# Editing a nanobody against an Endozoicomonas SWIM zinc finger protein

The target was a SWIM zinc finger family protein from an unclassified Endozoicomonas, possibly just one domain of it. The site combined helices, strands and loops, with both hydrophobic and acidic side chains.

Target sequence: MHSLNPDLIDLFRAKTAQRGVDYFRRNKVISLELDDETGILSGQVKGSEGRVYLVDIELNPYPDDPAEDAVSGTCTCPIQFNCKHVCALMLRAEKHFGRGSN

Starting nanobody: QVQLQESGGGLVQAGGSLRLSCAASGTISIFSPMGWYRQAPGKERELVASIILGIRTYYADSVKGRFTISRDNAKNTVYLQMNSLKPEDTAVYYCAVYRLSIGGLRPPEHYWGQGTQVTVSS

Predicted structure:
């Protein structure tokens, strides 16, 4: 049912990925929105104790600068960057826009 | 183990059109940019166009308004529609996928196709 792309999973530290997969599978990603004018993919991810975190993922189609990530994820959680909530949102986007995995 | 296969190149008169296709095999996240580079004899390879998520695009100034890149995310396939071709567009065109890096956990790298020749006669 839920797709897991190994190329996406391997982007994150192992524990971050494990937690992100858990959040994705438990349907903690509650919104997904792509703003094609700004190139920002956004979403809301439920946390513990009723909190909702806002995640923004900036998409950069210009990959020739080795110092720049093609994708940059920020979150309103205390970790702020490339956290499990970013991972979960990316997994949700992969399922929505991409080829599903078996 | 990403493999890229280009098609659609050939010989065309100036002012003509060609459509290139590149099919990717293997596992590639939709977040990985896909695109086209070209290399003419004696010149450095240059980025022509790229796309991420099927919506955000980049074009080299020399091709803006003439070339259009698109991606079918479900098929992991990228297309380059080349209109109003000029002799200066003659080159080997390479499909590329930029393998993601986030937070510096792995080195970024490109996967490359074998290339397809585009020749524009005057």
């Amino acid at each position: 049912m839920h797709s897991l792309n190994p190329d996406l999973i391997d982007l994150f530290r192992a524990k971050t990925a494990q937690r992100g997969v858990d959040y994705f599978r438990r349907n903690k990603v509650i919104s997904l929105e792509l703003d094609d004018e700004t190139g920002i993919l956004s979403g809301q991810v439920k946390g513990s104790e009723g909190r909702v975190y806002l995640v923004d993922i900036e998409l950069n189609p210009y990959p020739d600068d080795p110092a720049e990530d093609a994708v940059s994820g920020t979150c309103t959680c205390p970790i702020q960057f490339n956290c499990k909530h970013v991972c979960a949102l990316m997994l949700r986007a992969e399922k929505h826009f991409g080829r599903g995995s078996n | 183990q990403v493999q890229l296969q280009e098609s659609g190149g050939g010989l065309v008169q100036a002012g003509g059109s060609l459509r290139l296709s590149c099919a990717a095999s293997g596992t590639i996240s939709i977040f990985s940019p896909m695109g086209w580079y070209r290399q003419a004899p004696g010149k450095e390879r240059e980025l022509v166009a790229s796309i991420i998520l099927g919506i955000r695009t980049y074009y080299a100034d020399s091709v803006k308004g003439r070339f259009t890149i698109s991606r079918d995310n479900a098929k992991n396939t990228v297309y380059l529609q080349m209109n109003s071709l000029k002799p200066e567009d003659t080159a080997v065109y390479y499909c590329a996928v930029y393998r993601l890096s986030i937070g510096g956990l792995r080195p970024p790298e490109h996967y490359w196709g074998q290339g397809t020749q585009v020749t524009v006669s005057s």

Numbering runs sequentially along each chain, without an antibody scheme. All structures and binding effects were computed rather than measured, and may be mistaken. A script chose the edits, applying each set to the running best.

## S29K, I52M, L105Y

Predicted affinity was lower with this variant. In CDR1, Ser29 had hydrogen-bonded to target Asp7 and Glu94, and lysine kept neither bond. Methionine in CDR2 touched more of the target, but tyrosine in CDR3 lost leucine's contacts with target Phe12 and Arg13.

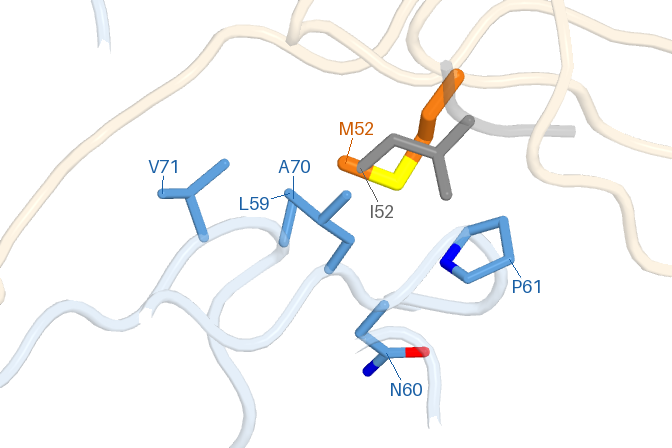
I52M beside target Leu59, Pro61 and Ala70, with the old side chain gray, the new one orange and target residues blue. Throughout, dashed lines are the polar contacts of just the one model drawn; the text counts only contacts that most of the models share.

## I28T, S29R

The modelled interface deteriorated sharply. Binder position 28 hardly met the target with either side chain. Arginine at 29 formed a salt bridge with target Asp7, but the backbone hydrogen bonds from binder residues 29 and 30 disappeared. One charge pair apparently could not compensate for a less securely seated CDR1.

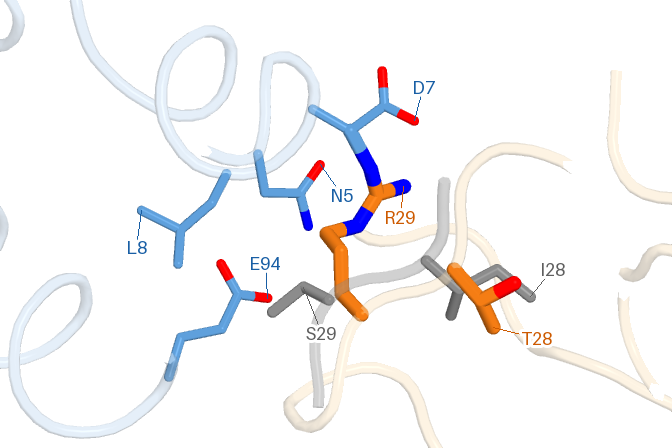
S29R and I28T with target Asn5, Asp7, Leu8 and Glu94.

## I30V, F31Y

These CDR1 edits lowered predicted affinity. Phe31 had filled a hydrophobic pocket formed by target Leu8, Leu41, Leu59, Val71, Met90 and Ala93. Tyrosine bonded to the Met90 backbone but lost Leu41 and Ala93, suggesting that its hydroxyl fitted awkwardly. Valine at 30 also gave up the bond to target Glu94 and contact with Phe97.

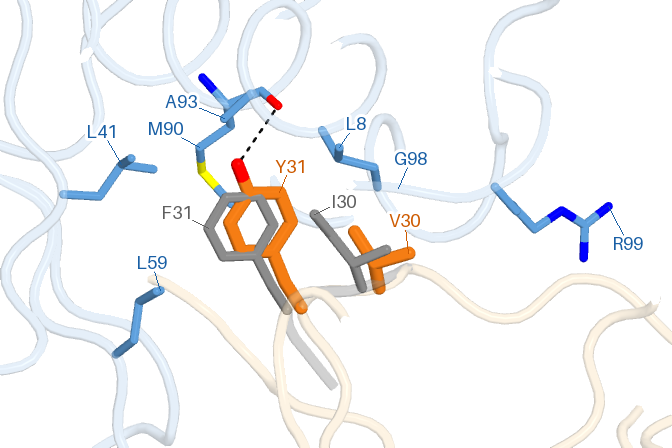
F31Y and I30V with target Leu8, Leu41, Met90 and Ala93.

## F31L, S50R, I52L

Predicted affinity stayed about level, and the starting design remained the running best. Leucine at 31 occupied the pocket without reaching target Leu41 or Val71, while leucine at 52 lost target Pro61. Arginine at 50 in CDR2 added a salt bridge to target Asp69, perhaps offsetting the thinner packing.

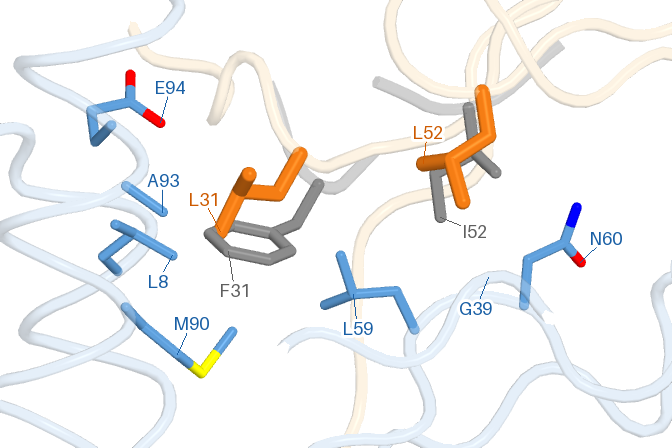
F31L and I52L with target Leu8, Leu59, Met90 and Ala93.

## S29N, I30L, S101K

The modelled interface was essentially unchanged, and these edits were not kept. Asparagine at 29 lost the bond to target Glu94 but, unlike lysine or arginine, preserved the backbone bond to Asp7 and added further bonds there. Leucine reproduced Ile30's contacts, and binder position 101 remained peripheral.

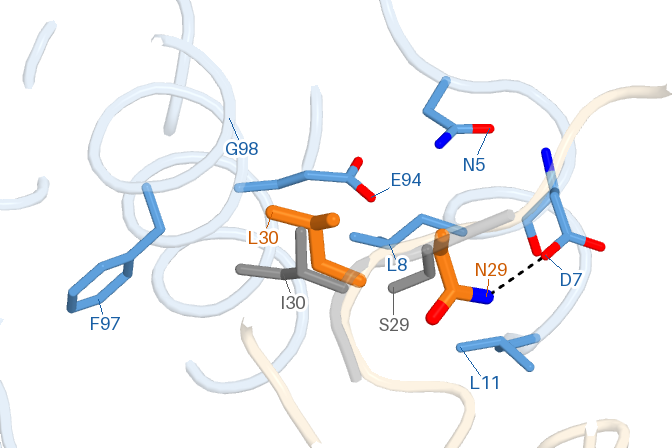
S29N and I30L with target Asp7, Leu8, Glu94 and Phe97.

## T27D, S32R

With this CDR1 pair the modelled interface improved, giving a new running best. Aspartate lay against target Pro6 as threonine had. Ser32 had only grazed target Asp7, whereas the long, positive arginine formed a salt bridge with it. That was a plausible source of the gain, although binder Arg99 lost its own bridge to Asp7.

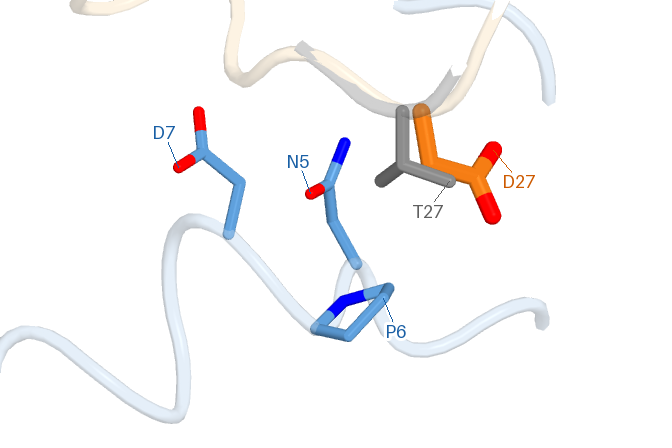
T27D beside target Asn5, Pro6 and Asp7.

## I28V, I30M, R99I

Predicted affinity fell. Valine at 28 changed little, and methionine at 30 kept the old contacts while adding target Gly98. The likelier cost was in CDR3, where binder Arg99 had been hydrogen-bonding to the backbone of target Pro63, Asp65 and Glu68. Isoleucine's side chain cannot donate such bonds, and it found no stable contact.

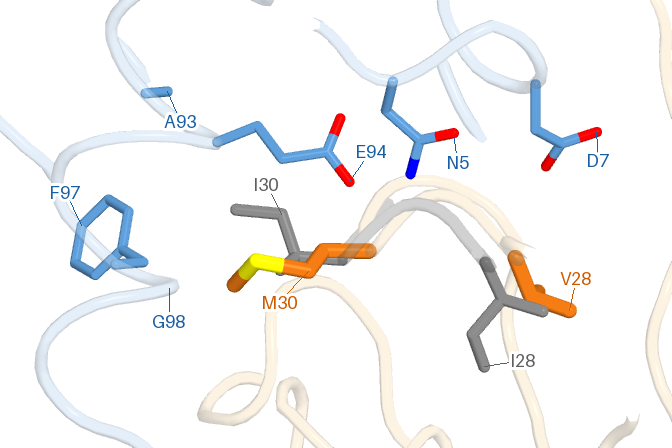
I30M and I28V with target Asn5, Glu94, Phe97 and Gly98.

## P33V, R56N

Predicted affinity was far lower, and the complex could not be modelled with confidence. Pro33 in CDR1 had rested on target Pro61 and Ala70, and Arg56 in CDR2 on Gly39, Leu59 and Pro61. Losing proline's rigidity or arginine's reach might have mattered, but there were no reliable new contacts to examine.

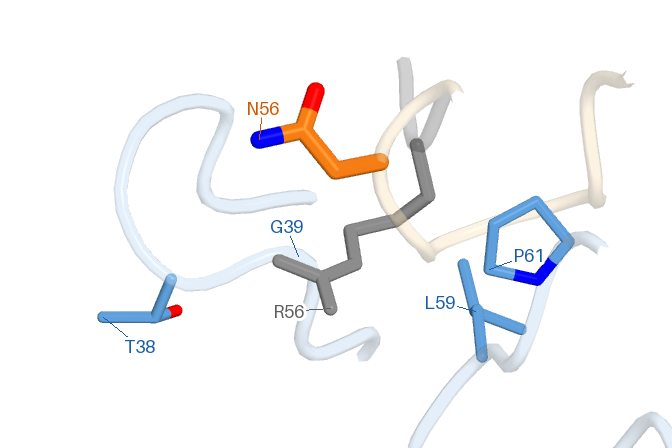
R56N laid onto the earlier design's pose, with target Thr38, Gly39, Leu59 and Pro61.

## I52S, R56F

The modelled interface deteriorated with these CDR2 edits. Ile52 had covered target Leu59, Asn60, Pro61 and Ala70, a patch that small, polar serine scarcely reached. Phenylalanine at 56 kept target Gly39 and Pro61 but exchanged Leu59 for Thr38. Both edits thus drew packing away from Leu59, a possible reason for the decline.

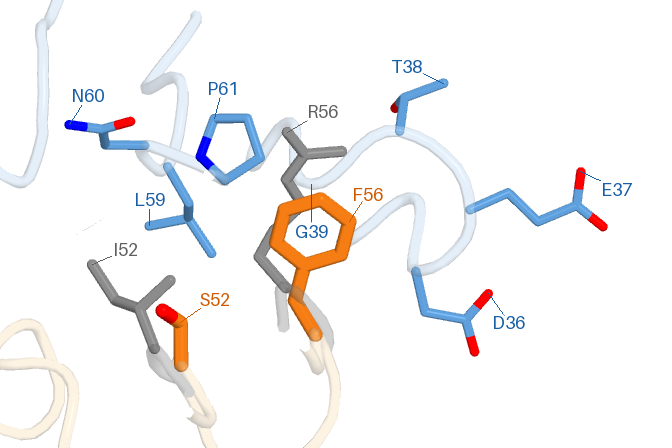
R56F and I52S with target Thr38, Gly39, Leu59 and Pro61.

## I52H, S101L

A large drop in predicted affinity followed. Histidine at 52 bonded to the backbone of target Asn60 but no longer packed against Pro61 or Ala70. Binder residue 101 traded its hydrogen bond to target Asp69 for backbone bonds to Ala70 and Val71. These contacts did not fully explain so large a loss.

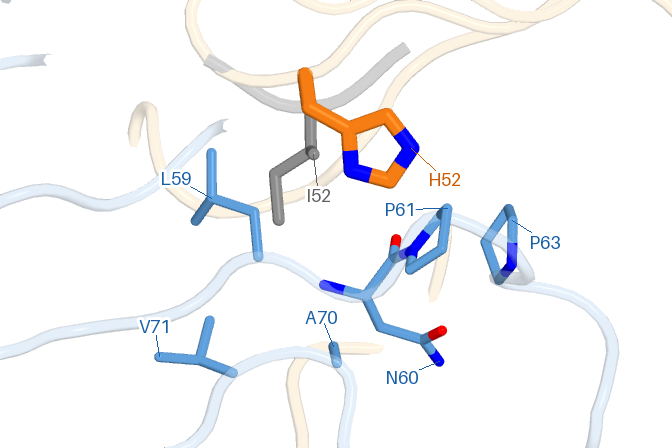
I52H with target Leu59, Asn60, Pro61 and Ala70.

## I52Y, T57F, R99I

This variant's predicted affinity was much lower. Like histidine, tyrosine at 52 lost target Pro61 and Ala70, hinting that rings suited this patch poorly. Binder position 57 stayed marginal, and isoleucine at 99 again forfeited arginine's hydrogen bonds. Binder Ser50 also lost its bond to the target Pro61 backbone.

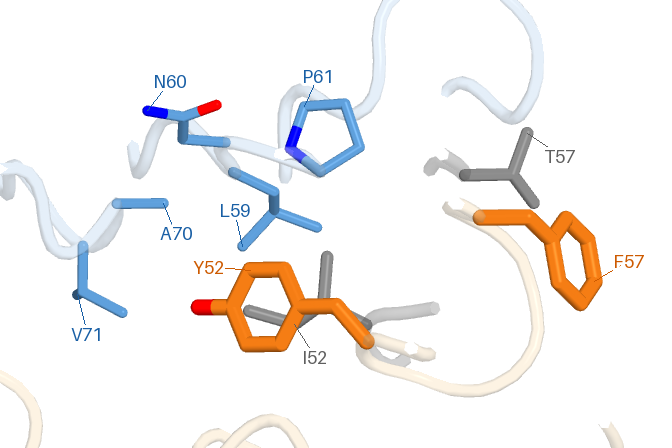
I52Y and T57F with target Leu59, Asn60, Pro61 and Ala70.

## G26W, P33M, Y98I

The modelled interface deteriorated badly, leaving no trustworthy binding arrangement. Binder Gly26 had made a backbone bond to target Arg99, and binder Tyr98 had lain against target Tyr62 and Pro63. This was the second such result with Pro33 replaced, though other edits accompanied it both times.

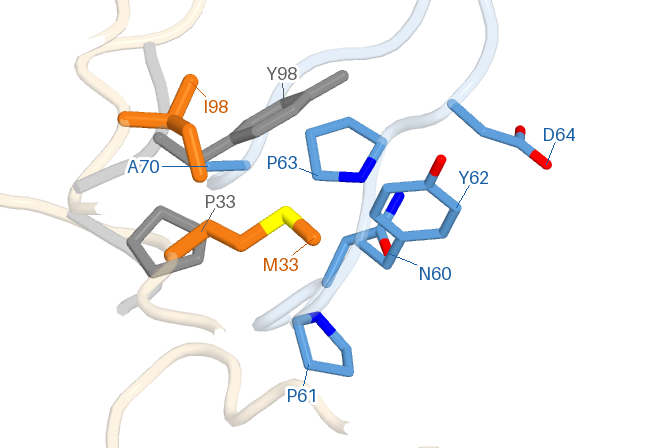
P33M and Y98I laid onto the earlier design's pose, with target Pro61, Tyr62, Pro63 and Ala70.

## F31S, R99I

Predicted affinity dropped steeply. Serine at 31 only brushed the target pocket that phenylalanine had filled, and isoleucine at 99 again lacked a lasting contact. R99I had also appeared in a milder decline, so the emptied pocket probably contributed substantially.

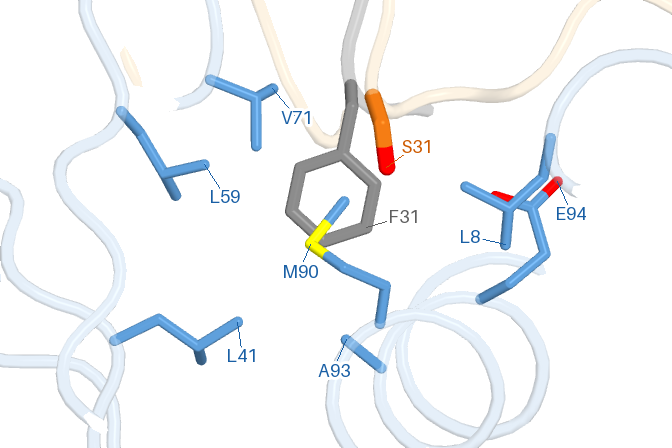
F31S with target Leu8, Leu41, Leu59, Val71, Met90 and Ala93.

## L100S, L105Y

Predicted affinity was higher, and this CDR3 variant became the running best. Tyrosine at 105 kept leucine's packing against target Phe12 and Arg13, adding bonds to the Asp10 and Phe12 backbone. Serine at 100 largely released target Leu11, which binder Arg32 now contacted while also bridging to Asp10. The smaller residue may have made room for that arginine. L105Y had made no stable contact in the first variant, so its value seemed to depend on context.

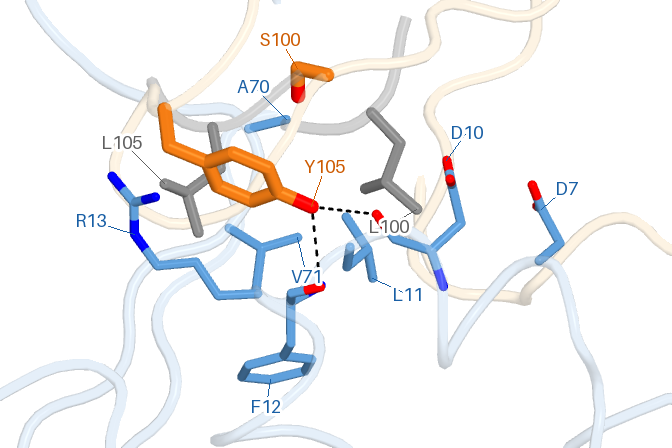
L105Y and L100S with target Asp10, Leu11, Phe12 and Arg13.

## S29H, R32M, Y98I

Here the modelled interface deteriorated. Histidine at 29 lost serine's bonds to target Asp7 and Glu94, and neutral methionine at 32 could not maintain the salt bridges to Asp7 and Asp10. Isoleucine at 98 lost tyrosine's bond to the target Pro63 backbone. Each edit removed polar contacts, so none could be singled out.

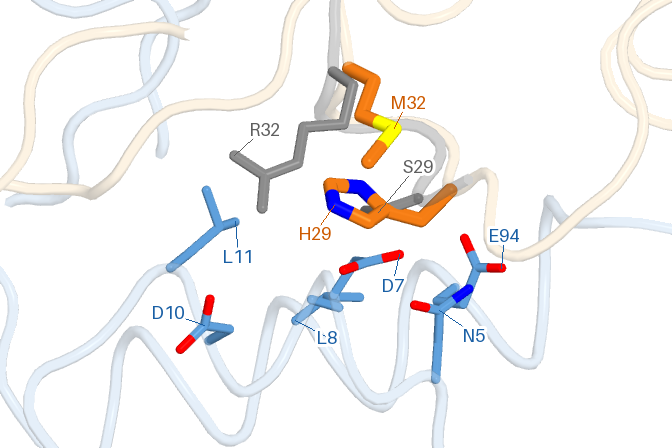
S29H and R32M with target Asp7, Asp10, Leu11 and Glu94.

## D27S, L53A, I102M

The modelled interface improved, and all three edits were kept. Serine at 27 added a hydrogen bond to target Asn5. Flexible methionine at 102 retained isoleucine's contacts and added packing against target Leu11, Ser72 and Met90. Alanine at 53 withdrew from target Leu34 and Leu59, but binder Ile55 gained Leu41 and Leu59, perhaps compensating.

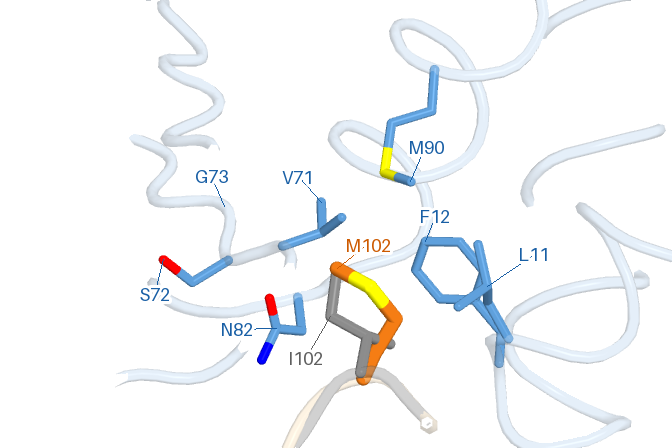
I102M with target Leu11, Phe12, Val71, Ser72, Asn82 and Met90.

## The resulting design

That last variant was the best overall, with a confidently modelled interface and far higher predicted affinity than the start. It carried T27S, S32R, L53A, L100S, I102M and L105Y, none of them tested alone.

Final nanobody: QVQLQESGGGLVQAGGSLRLSCAASGSISIFRPMGWYRQAPGKERELVASIIAGIRTYYADSVKGRFTISRDNAKNTVYLQMNSLKPEDTAVYYCAVYRSSMGGYRPPEHYWGQGTQVTVSS

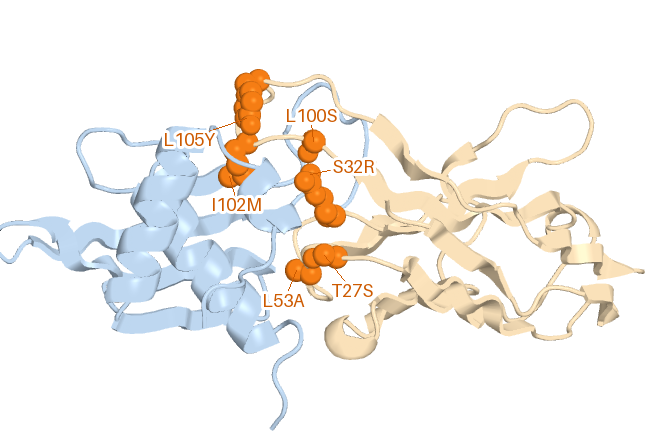
The final complex, with the target pale blue, the binder pale orange and side chains differing from the start as orange spheres.

## What this target wants from a binder

The predictions favored a hydrophobic anchor at binder position 31, with phenylalanine filling the pocket around target Leu8, Leu59 and Met90 most completely. They also favored isoleucine at 52 over target Leu59 and Pro61, methionine at 102 between Leu11 and Met90, and tyrosine at 105, alongside serine at 100, against Phe12 and Arg13.

Target Asp7 and Asp10 suited positive charge, supplied by binder Arg32, Arg99 and Arg106. Binder position 29 suited a small polar residue, serine or asparagine, with isoleucine or leucine at 30 against target Glu94 and Phe97.

The predictions argued against bulky residues at binder position 29, polar groups at 31, rings or serine at 52, and isoleucine at 98 or 99. They also favored keeping binder Pro33 and Arg56. All of these preferences were inferred from combined edits.